# Fitting a minibinder to dihydroneopterin aldolase

This site posed a problem of mixed chemistry: its strands, prolines and short helical stretch put nonpolar surface beside charged and polar groups, which are costly to bury without a partner. The target was dihydroneopterin aldolase from the Bacteroidota/Chlorobiota group, and the binder had 89 residues. All structures and binding effects here were computed rather than measured, and may be mistaken.

Target sequence: MMDRLTIQGLQYHGKHGWYDQEKIDGNHFEVDVEVHGAFRGVSQLDQVADYEAMDKEIRSIMEGRSIDLIETICEQIGECLKSKMPAGSKSLSVRVRKVPPPIETPSAYAEIQMSWEIVDG

Starting binder: GLGRSPEELARVYARAAAASDDFNEIVERVAAELRVLRAEAWRIAAFTHWRLLQEFFRREHGIRPSQAGENGEGLHPEFREWLRRLARQ

In silico complex, binder last:
């Protein structure tokens, strides 16, 4: 049984997308981060997830140069974060939603989720 | 709901977007006018933006946004002026 930490619904605007219009106007994204591990008995800030640091890392990607696909955004976020999770972390999951996807049919979002195992040292 | 029609949301969004290019500021203005939480205003703004962008391209240019290609850069100032006109209605 592992403990779970989640941060859900981080909201960003960025010029990511496949079509030129998307790169000019931008799209709107939500990001969820979920970490599974052993998180009991902590008493110091460096023993827990640093939400501010995670926001800064994700924002750097989302406000950076244009990326064509949400799959690529999700992969980059996860690769960036996996080495920065607190002690006791065993796995990381990242979800990226395009809200809404820029298609004619009304829809809530398009979402990609990816997961990583966090190996000790 | 208190009369949160698509037309009302369009005008709220248009007023906010006419006042700022910064999406964060637009969201703050939408949240204030609708008296909703910022996270809710963010989704409202994102959905309304997409709906209005589609309407602008259809009505003013007869195309979908994906069909603009590189011409979209020159159309962005037109879209902003279109929003200003909508805000005054």
């Amino acid at each position: 049984m592992m403990d779970r930490l989640t941060i859900q619904g981080l909201q960003y605007h960025g010029k990511h997308g496949w079509y030129d219009q998307e790169k000019i106007d931008g799209n709107h994204f939500e990001v969820d981060v979920e970490v599974h591990g052993a998180f009991r008995g902590v008493s110091q800030l460096d023993q827990v997830a640093d939400y501010e640091a995670m926001d800064k890392e994700i924002r750097s990607i989302m406000e950076g140069r244009s990326i064509d696909l949400i799959e690529t955004i999700c992969e980059q976020i996860g690769e960036c974060l996996k080495s920065k999770m607190p002690a006791g972390s065993k796995s990381l999951s990242v979800r990226v939603r395009k809200v809404p996807p820029p298609i004619e049919t009304p829809s809530a979002y398009a979402e990609i989720q990816m997961s990583w195992e966090i190996v000790d040292g | 709901g208190l009369g949160r029609s698509p037309e009302e949301l369009a005008r709220v969004y248009a007023r906010a977007a006419a006042a700022s290019d910064d999406f964060n500021e637009i969201v703050e203005r939408v949240a204030a006018e609708l008296r909703v939480l910022r996270a809710e205003a963010w989704r409202i703004a994102a959905f309304t933006h997409w709906r209005l962008l589609q309407e602008f391209f259809r009505r003013e240019h007869g195309i979908r946004p994906s069909q603009a290609g590189e011409n979209g850069e020159g159309l962005h100032p037109e879209f902003r002026e279109w929003l200003r006109r909508l805000a005054r209605q």

Each design made three changes to the incumbent, the best binder so far, so no change was tested alone.

## Helix 3 and the following loop

After arginine in place of Trp42, tyrosine in place of Phe23 and asparagine in place of Glu73, the binder showed a large predicted loss in affinity relative to the incumbent. Trp42 had covered the target's Gln11, His28, Phe29, Glu30 and Val99, and Phe23 had met its His13 and His28. No reliable pose emerged, but a flexible cation was plausibly a poor substitute for a broad ring.

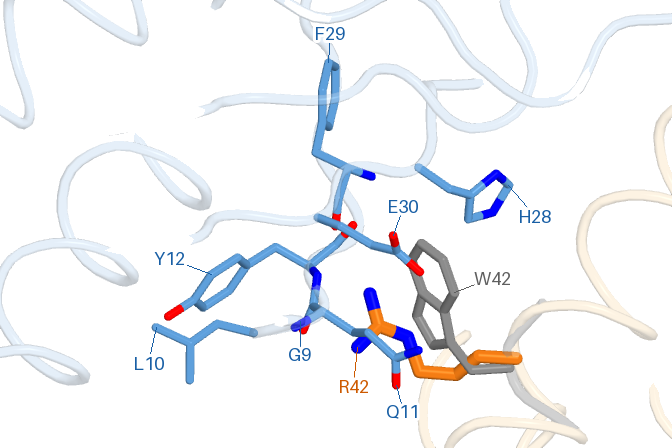
Arginine (orange) in place of Trp42 (gray), overlaid on the earlier pose near target Gln11, His28 and Glu30 (blue). Only one of the repeated predictions is pictured each time, with dashes for its possible hydrogen bonds; the text follows the consensus of the predictions, so the two can differ.

Introduced into the incumbent, glycine in place of Ile63, arginine in place of Gln67 and glutamine in place of Gly69 produced a large loss in predicted binding. Of these loop residues, only Gln69 engaged the target, touching Tyr19 and hydrogen-bonding to Gln21. The binder's His49 and Leu53 meanwhile let go of target Asp25, perhaps outweighing that gain.

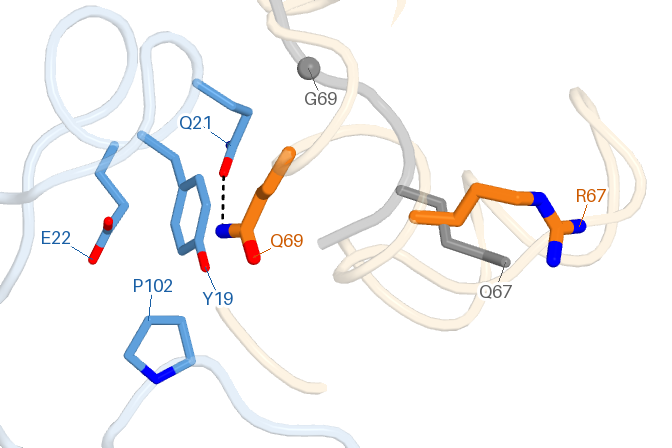
Glutamine in place of Gly69 and arginine in place of Gln67, with the old binder overlaid on the new pose, near target Tyr19 and Gln21.

The design with isoleucine in place of Val36, phenylalanine in place of Trp42 and leucine in place of Pro65 was a worse predicted binder than the incumbent. Phe42 kept target Gln11 and His28 and added Tyr12, but lost Phe29, Glu30 and Val99. Leu65 met target Pro102 instead of Gln21, and position 36 stayed clear. The binder also lost packing against Asp25 and Trp50's hydrogen bond to the target's Ile103 backbone, so the blame could not be localized.

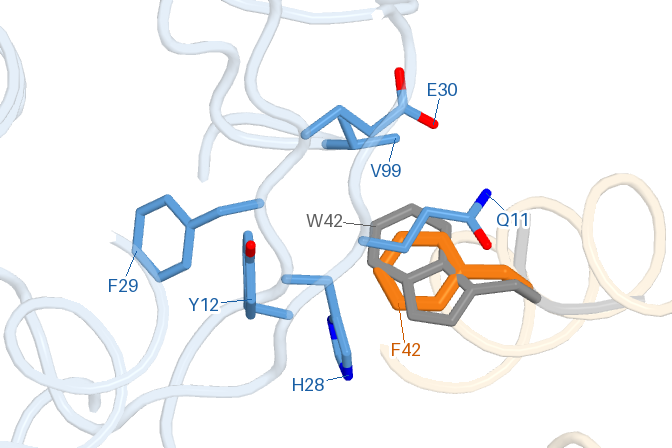
Phenylalanine in place of Trp42, near target Gln11, Tyr12 and His28.

Following tyrosine in place of Phe47, proline in place of Leu53 and glycine in place of Pro65, the modelled complex showed greatly impaired binding. Its geometry was uncertain. Phe47 had rested on target Val99, Pro100 and Ala108, and the other two on Gln21. Proline lacks an amide hydrogen and may have disrupted helix 3.

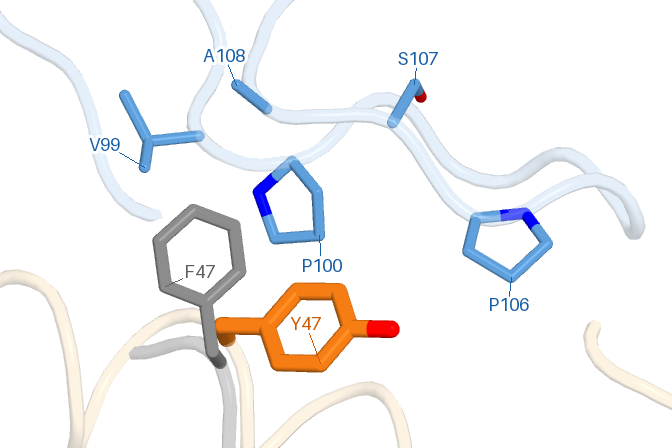
Tyrosine in place of Phe47, near target Val99, Pro100 and Ala108.

Against the incumbent, the design with phenylalanine in place of Ala39, valine in place of Arg43 and alanine in place of Glu70 lost heavily on predicted affinity. It could not be placed reliably. Removing Glu70 took an acid away from target Asp20, but valine could not maintain Arg43's salt bridge to target Glu30. Phenylalanine may also have crowded the backbone hydrogen bond from position 39 to target Gln11.

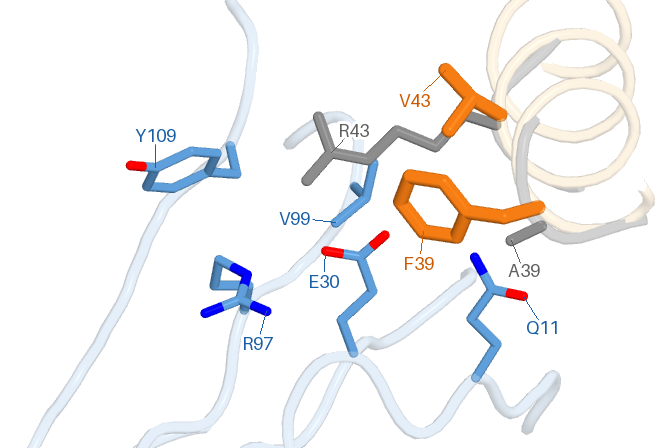
Valine in place of Arg43 and phenylalanine in place of Ala39, overlaid on the earlier pose near target Gln11 and Glu30.

## Facing the strands and the proline-rich loop

After threonine in place of Arg43, glutamate in place of Ala46 and phenylalanine in place of Trp50, predicted affinity fell far below the incumbent's. With no trustworthy pose, the causes could only be inferred. Threonine could form no salt bridge, glutamate put charge where a methyl had met target His28, and phenylalanine lacked the ring NH suited to bonding with the target's Ile103 backbone.

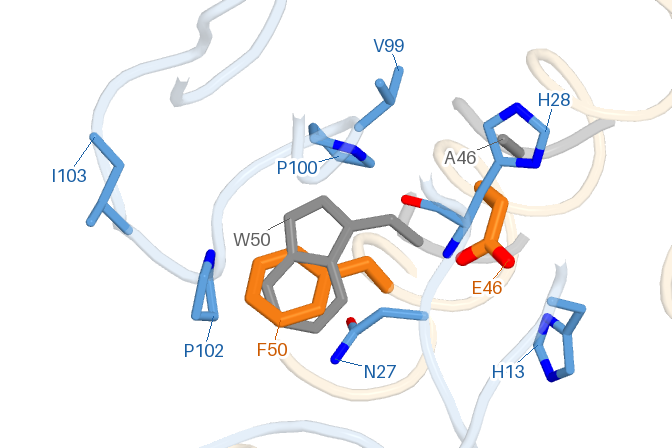
Phenylalanine in place of Trp50 and glutamate in place of Ala46, near target His28, Pro100 and Ile103.

Histidine in place of Trp50, arginine in place of Leu53 and lysine in place of Gln54 produced a large loss in computed binding. His50 still touched target Pro100 and Pro102 but no longer reached Ile103, and position 54 remained marginal. Arg53 formed a salt bridge with target Asp25 and hydrogen bonds to Gly26 and Asn27, while the binder's His49 lost Asp25. The new polar contacts apparently did not repay the losses.

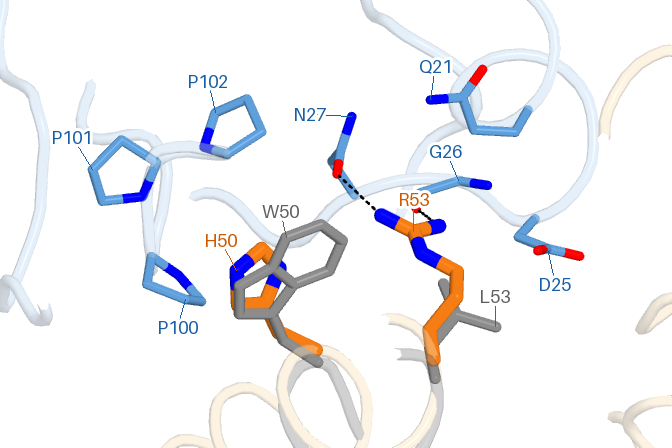
Histidine in place of Trp50 and arginine in place of Leu53, near target Asp25, Pro100 and Pro102.

The design with arginine in place of both Ala39 and Trp42, and tyrosine in place of Leu53, was a far worse predicted binder than the incumbent. Its pose was unresolved. Two added cations near the binder's Arg43, itself close to target Arg97, may have been unfavorable, as may losing the ring over target His28.

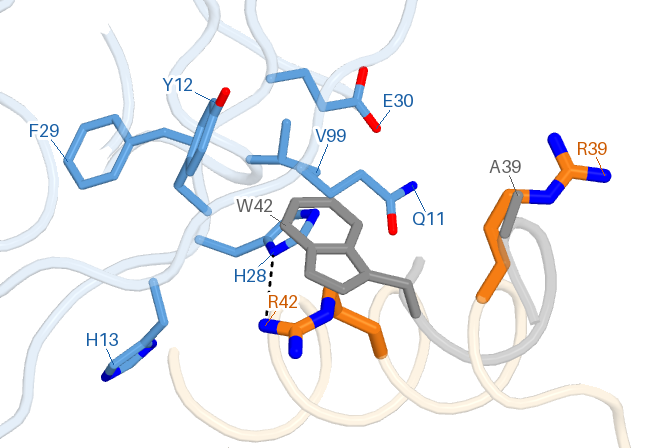
Arginine in place of Trp42 and Ala39, near target Gln11, His28 and Glu30.

Following leucine in place of Trp42, valine in place of Phe47 and tyrosine in place of Glu73, predicted binding was severely impaired. No dependable arrangement was found. Glu73 had only grazed target Ile24, so the likelier cause was shrinking both rings that met target Val99.

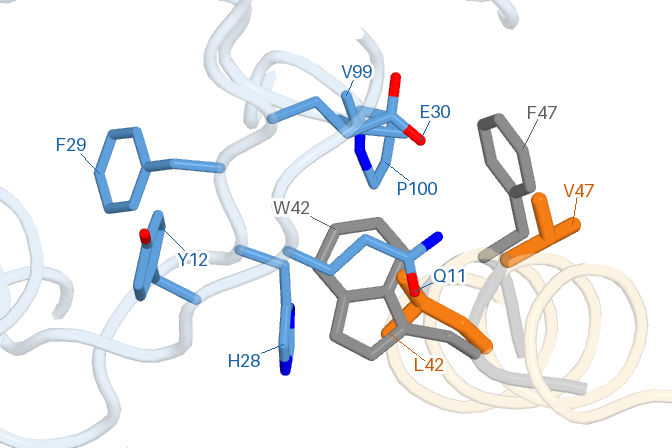
Leucine in place of Trp42 and valine in place of Phe47, overlaid on the earlier pose near target His28, Val99 and Pro100.

Against the incumbent, the design with phenylalanine in place of Trp42, histidine in place of Phe47 and proline in place of Glu73 won on predicted affinity, and replaced it. Phe42 lay against target Gln11, Tyr12, His28 and Phe29. His47 preserved the old packing and added a hydrogen bond to the target's Ala108 backbone. Pro73 made no lasting contact, but the binder's Leu75 reached target Gln21 and Ile24, and its Ala46 reached Val99, although packing on Asp25 diminished. Since Phe42 had also appeared in a losing design, its companions probably mattered.

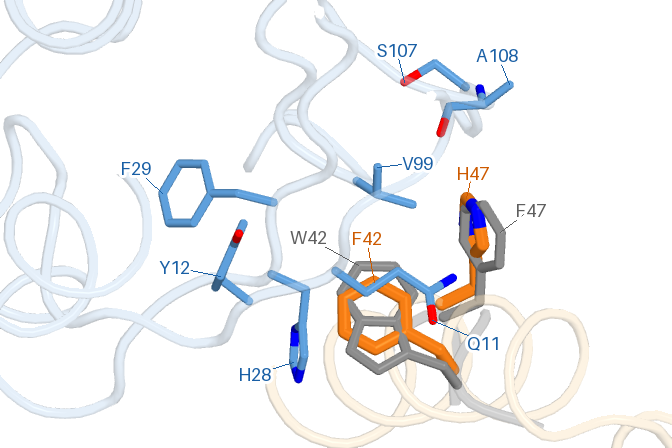
Phenylalanine in place of Trp42 and histidine in place of Phe47, near target Tyr12, His28 and Ala108.

After tryptophan in place of Phe42, leucine in place of His47 and lysine in place of His49, the binder showed a steep predicted loss against the new incumbent. Tryptophan recovered its original contacts, but leucine lost target Val99 and the Ala108 hydrogen bond, and lysine bonded to target His28 instead of Asp25. The binder shifted, giving up contacts with target His13 and Gln21.

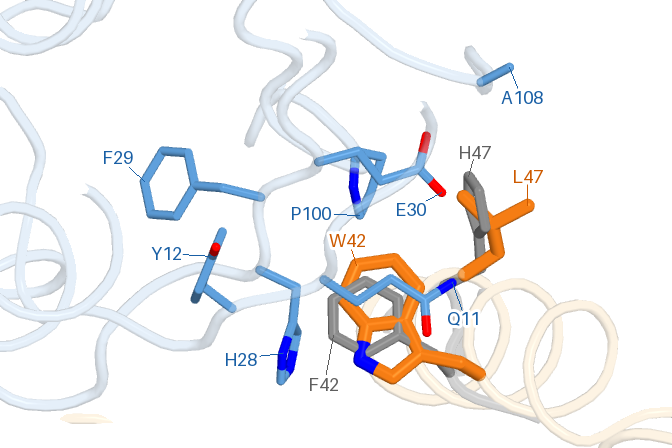
Tryptophan in place of Phe42 and leucine in place of His47, near target His28, Pro100 and Ala108.

## The flanking helices and the rim

Arginine in place of Phe23, glutamine in place of Pro65 and tyrosine in place of Phe79 produced a large loss in predicted binding. The pose was indeterminate. Phe79 had only brushed target Asp25, so losing the ring against target His13 and His28, or the rigid proline against Gln21, seemed more likely responsible.

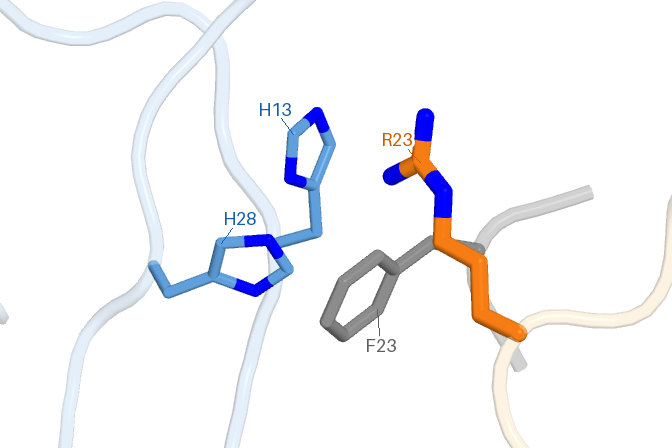
Arginine in place of Phe23, near target His13 and His28.

The design with proline in place of Leu37, alanine in place of Gly72 and arginine in place of Gly74 was a better predicted binder, and became the incumbent. Only Ala72 touched the target, settling against Asp20 and Gln21. The binder's Phe57 also reached Gln21, while its Leu75 withdrew. Replacing two flexible glycines may have steadied helix 4.

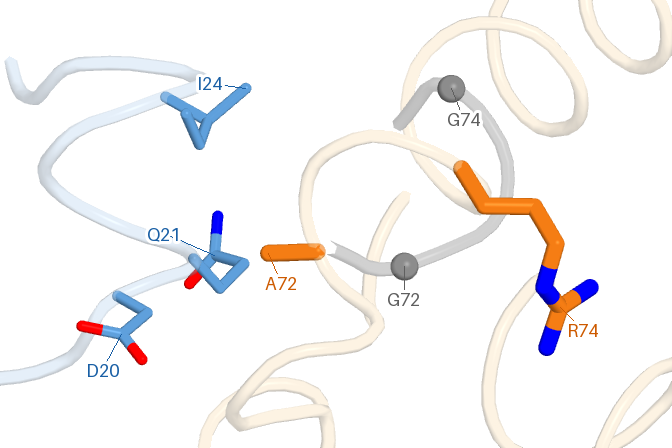
Alanine in place of Gly72 and arginine in place of Gly74, near target Asp20, Gln21 and Ile24.

Following glutamine in place of Arg43, phenylalanine in place of Leu53 and glycine in place of Ala72, modelled binding was greatly impaired. No credible pose remained. The changes removed the charge paired with target Glu30, enlarged a side chain beside target Gln21 and deleted the newly gained methyl; any could have contributed.

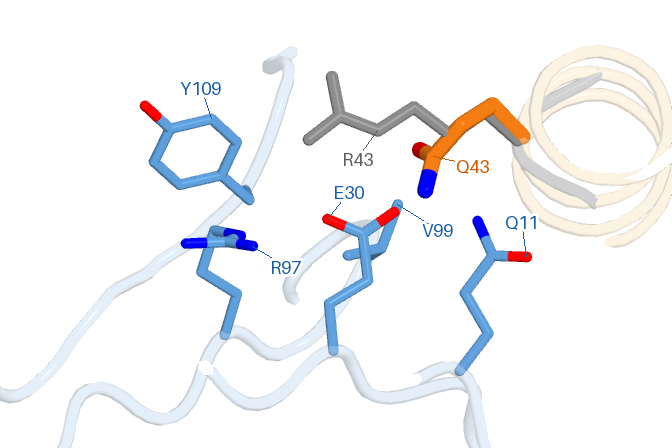
Glutamine in place of Arg43, overlaid on the earlier pose near target Glu30 and Arg97.

Against the incumbent, the design with isoleucine in place of Val12, proline in place of Ala39 and arginine in place of Glu55 won on predicted affinity, and was carried forward. Pro39 kept the backbone hydrogen bond to target Gln11, the other two stayed off the interface, and the binder's His76 lost a hydrogen bond to target Asp25. The contacts did not explain the gain, though proline may have stiffened the start of helix 3.

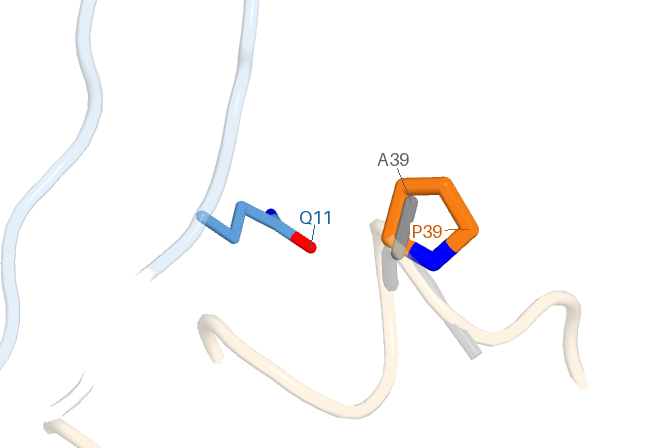
Proline in place of Ala39, near target Gln11.

After asparagine in place of both His47 and Gly69, and phenylalanine in place of Leu75, predicted affinity dropped far below the incumbent's. Asn47 retained target Pro100 but lost both packing and hydrogen bonding to Ala108. Position 69 still only skimmed target Asp20 and position 75 stayed clear, suggesting that polarity alone could not replace the histidine ring.

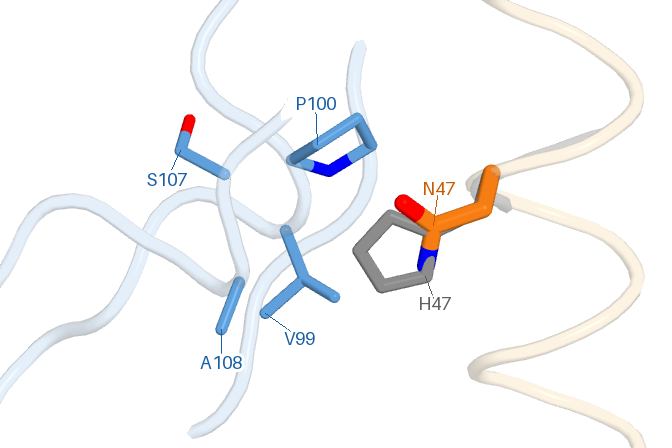
Asparagine in place of His47, near target Pro100 and Ala108.

## What the site asked of a binder

The best design overall carried Ile12, Pro37, Pro39, Phe42, His47, Arg55, Ala72, Pro73 and Arg74. Its predicted binding was far better than that of the starting binder, and its interface was modelled with confidence.

Final binder: GLGRSPEELARIYARAAAASDDFNEIVERVAAELRVPRPEAFRIAAHTHWRLLQRFFRREHGIRPSQAGENAPRLHPEFREWLRRLARQ

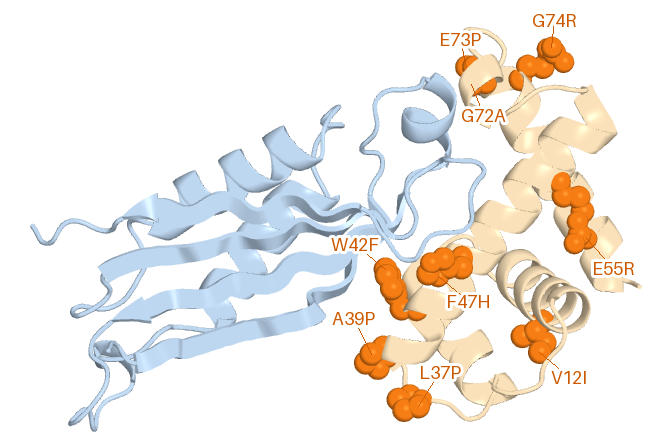
The final complex, with the target pale blue, the binder pale orange and side chains differing from the start as orange spheres.

The predictions favored an interface carried by helix 3. Along the target's strands, they favored aromatic rings at binder positions 23 and 42 against His28, a small residue at 46, arginine at 43 opposite Glu30, and a backbone at 39 positioned to bond with Gln11. At the proline-rich loop, they favored rings that both packed and hydrogen-bonded to target backbone: histidine at 47 for Ala108 and tryptophan at 50 for Ile103. At the rim, they favored binder His49 bonded to target Asp25, with compact Pro65 and Ala72 against target Gln21.

Although every change was judged in company, the predictions argued against nonaromatic residues at binder positions 23, 42 and 47, shrinking Trp50, neutralizing Arg43, replacing Leu53 or Pro65, and adding polar contacts at the expense of established ones.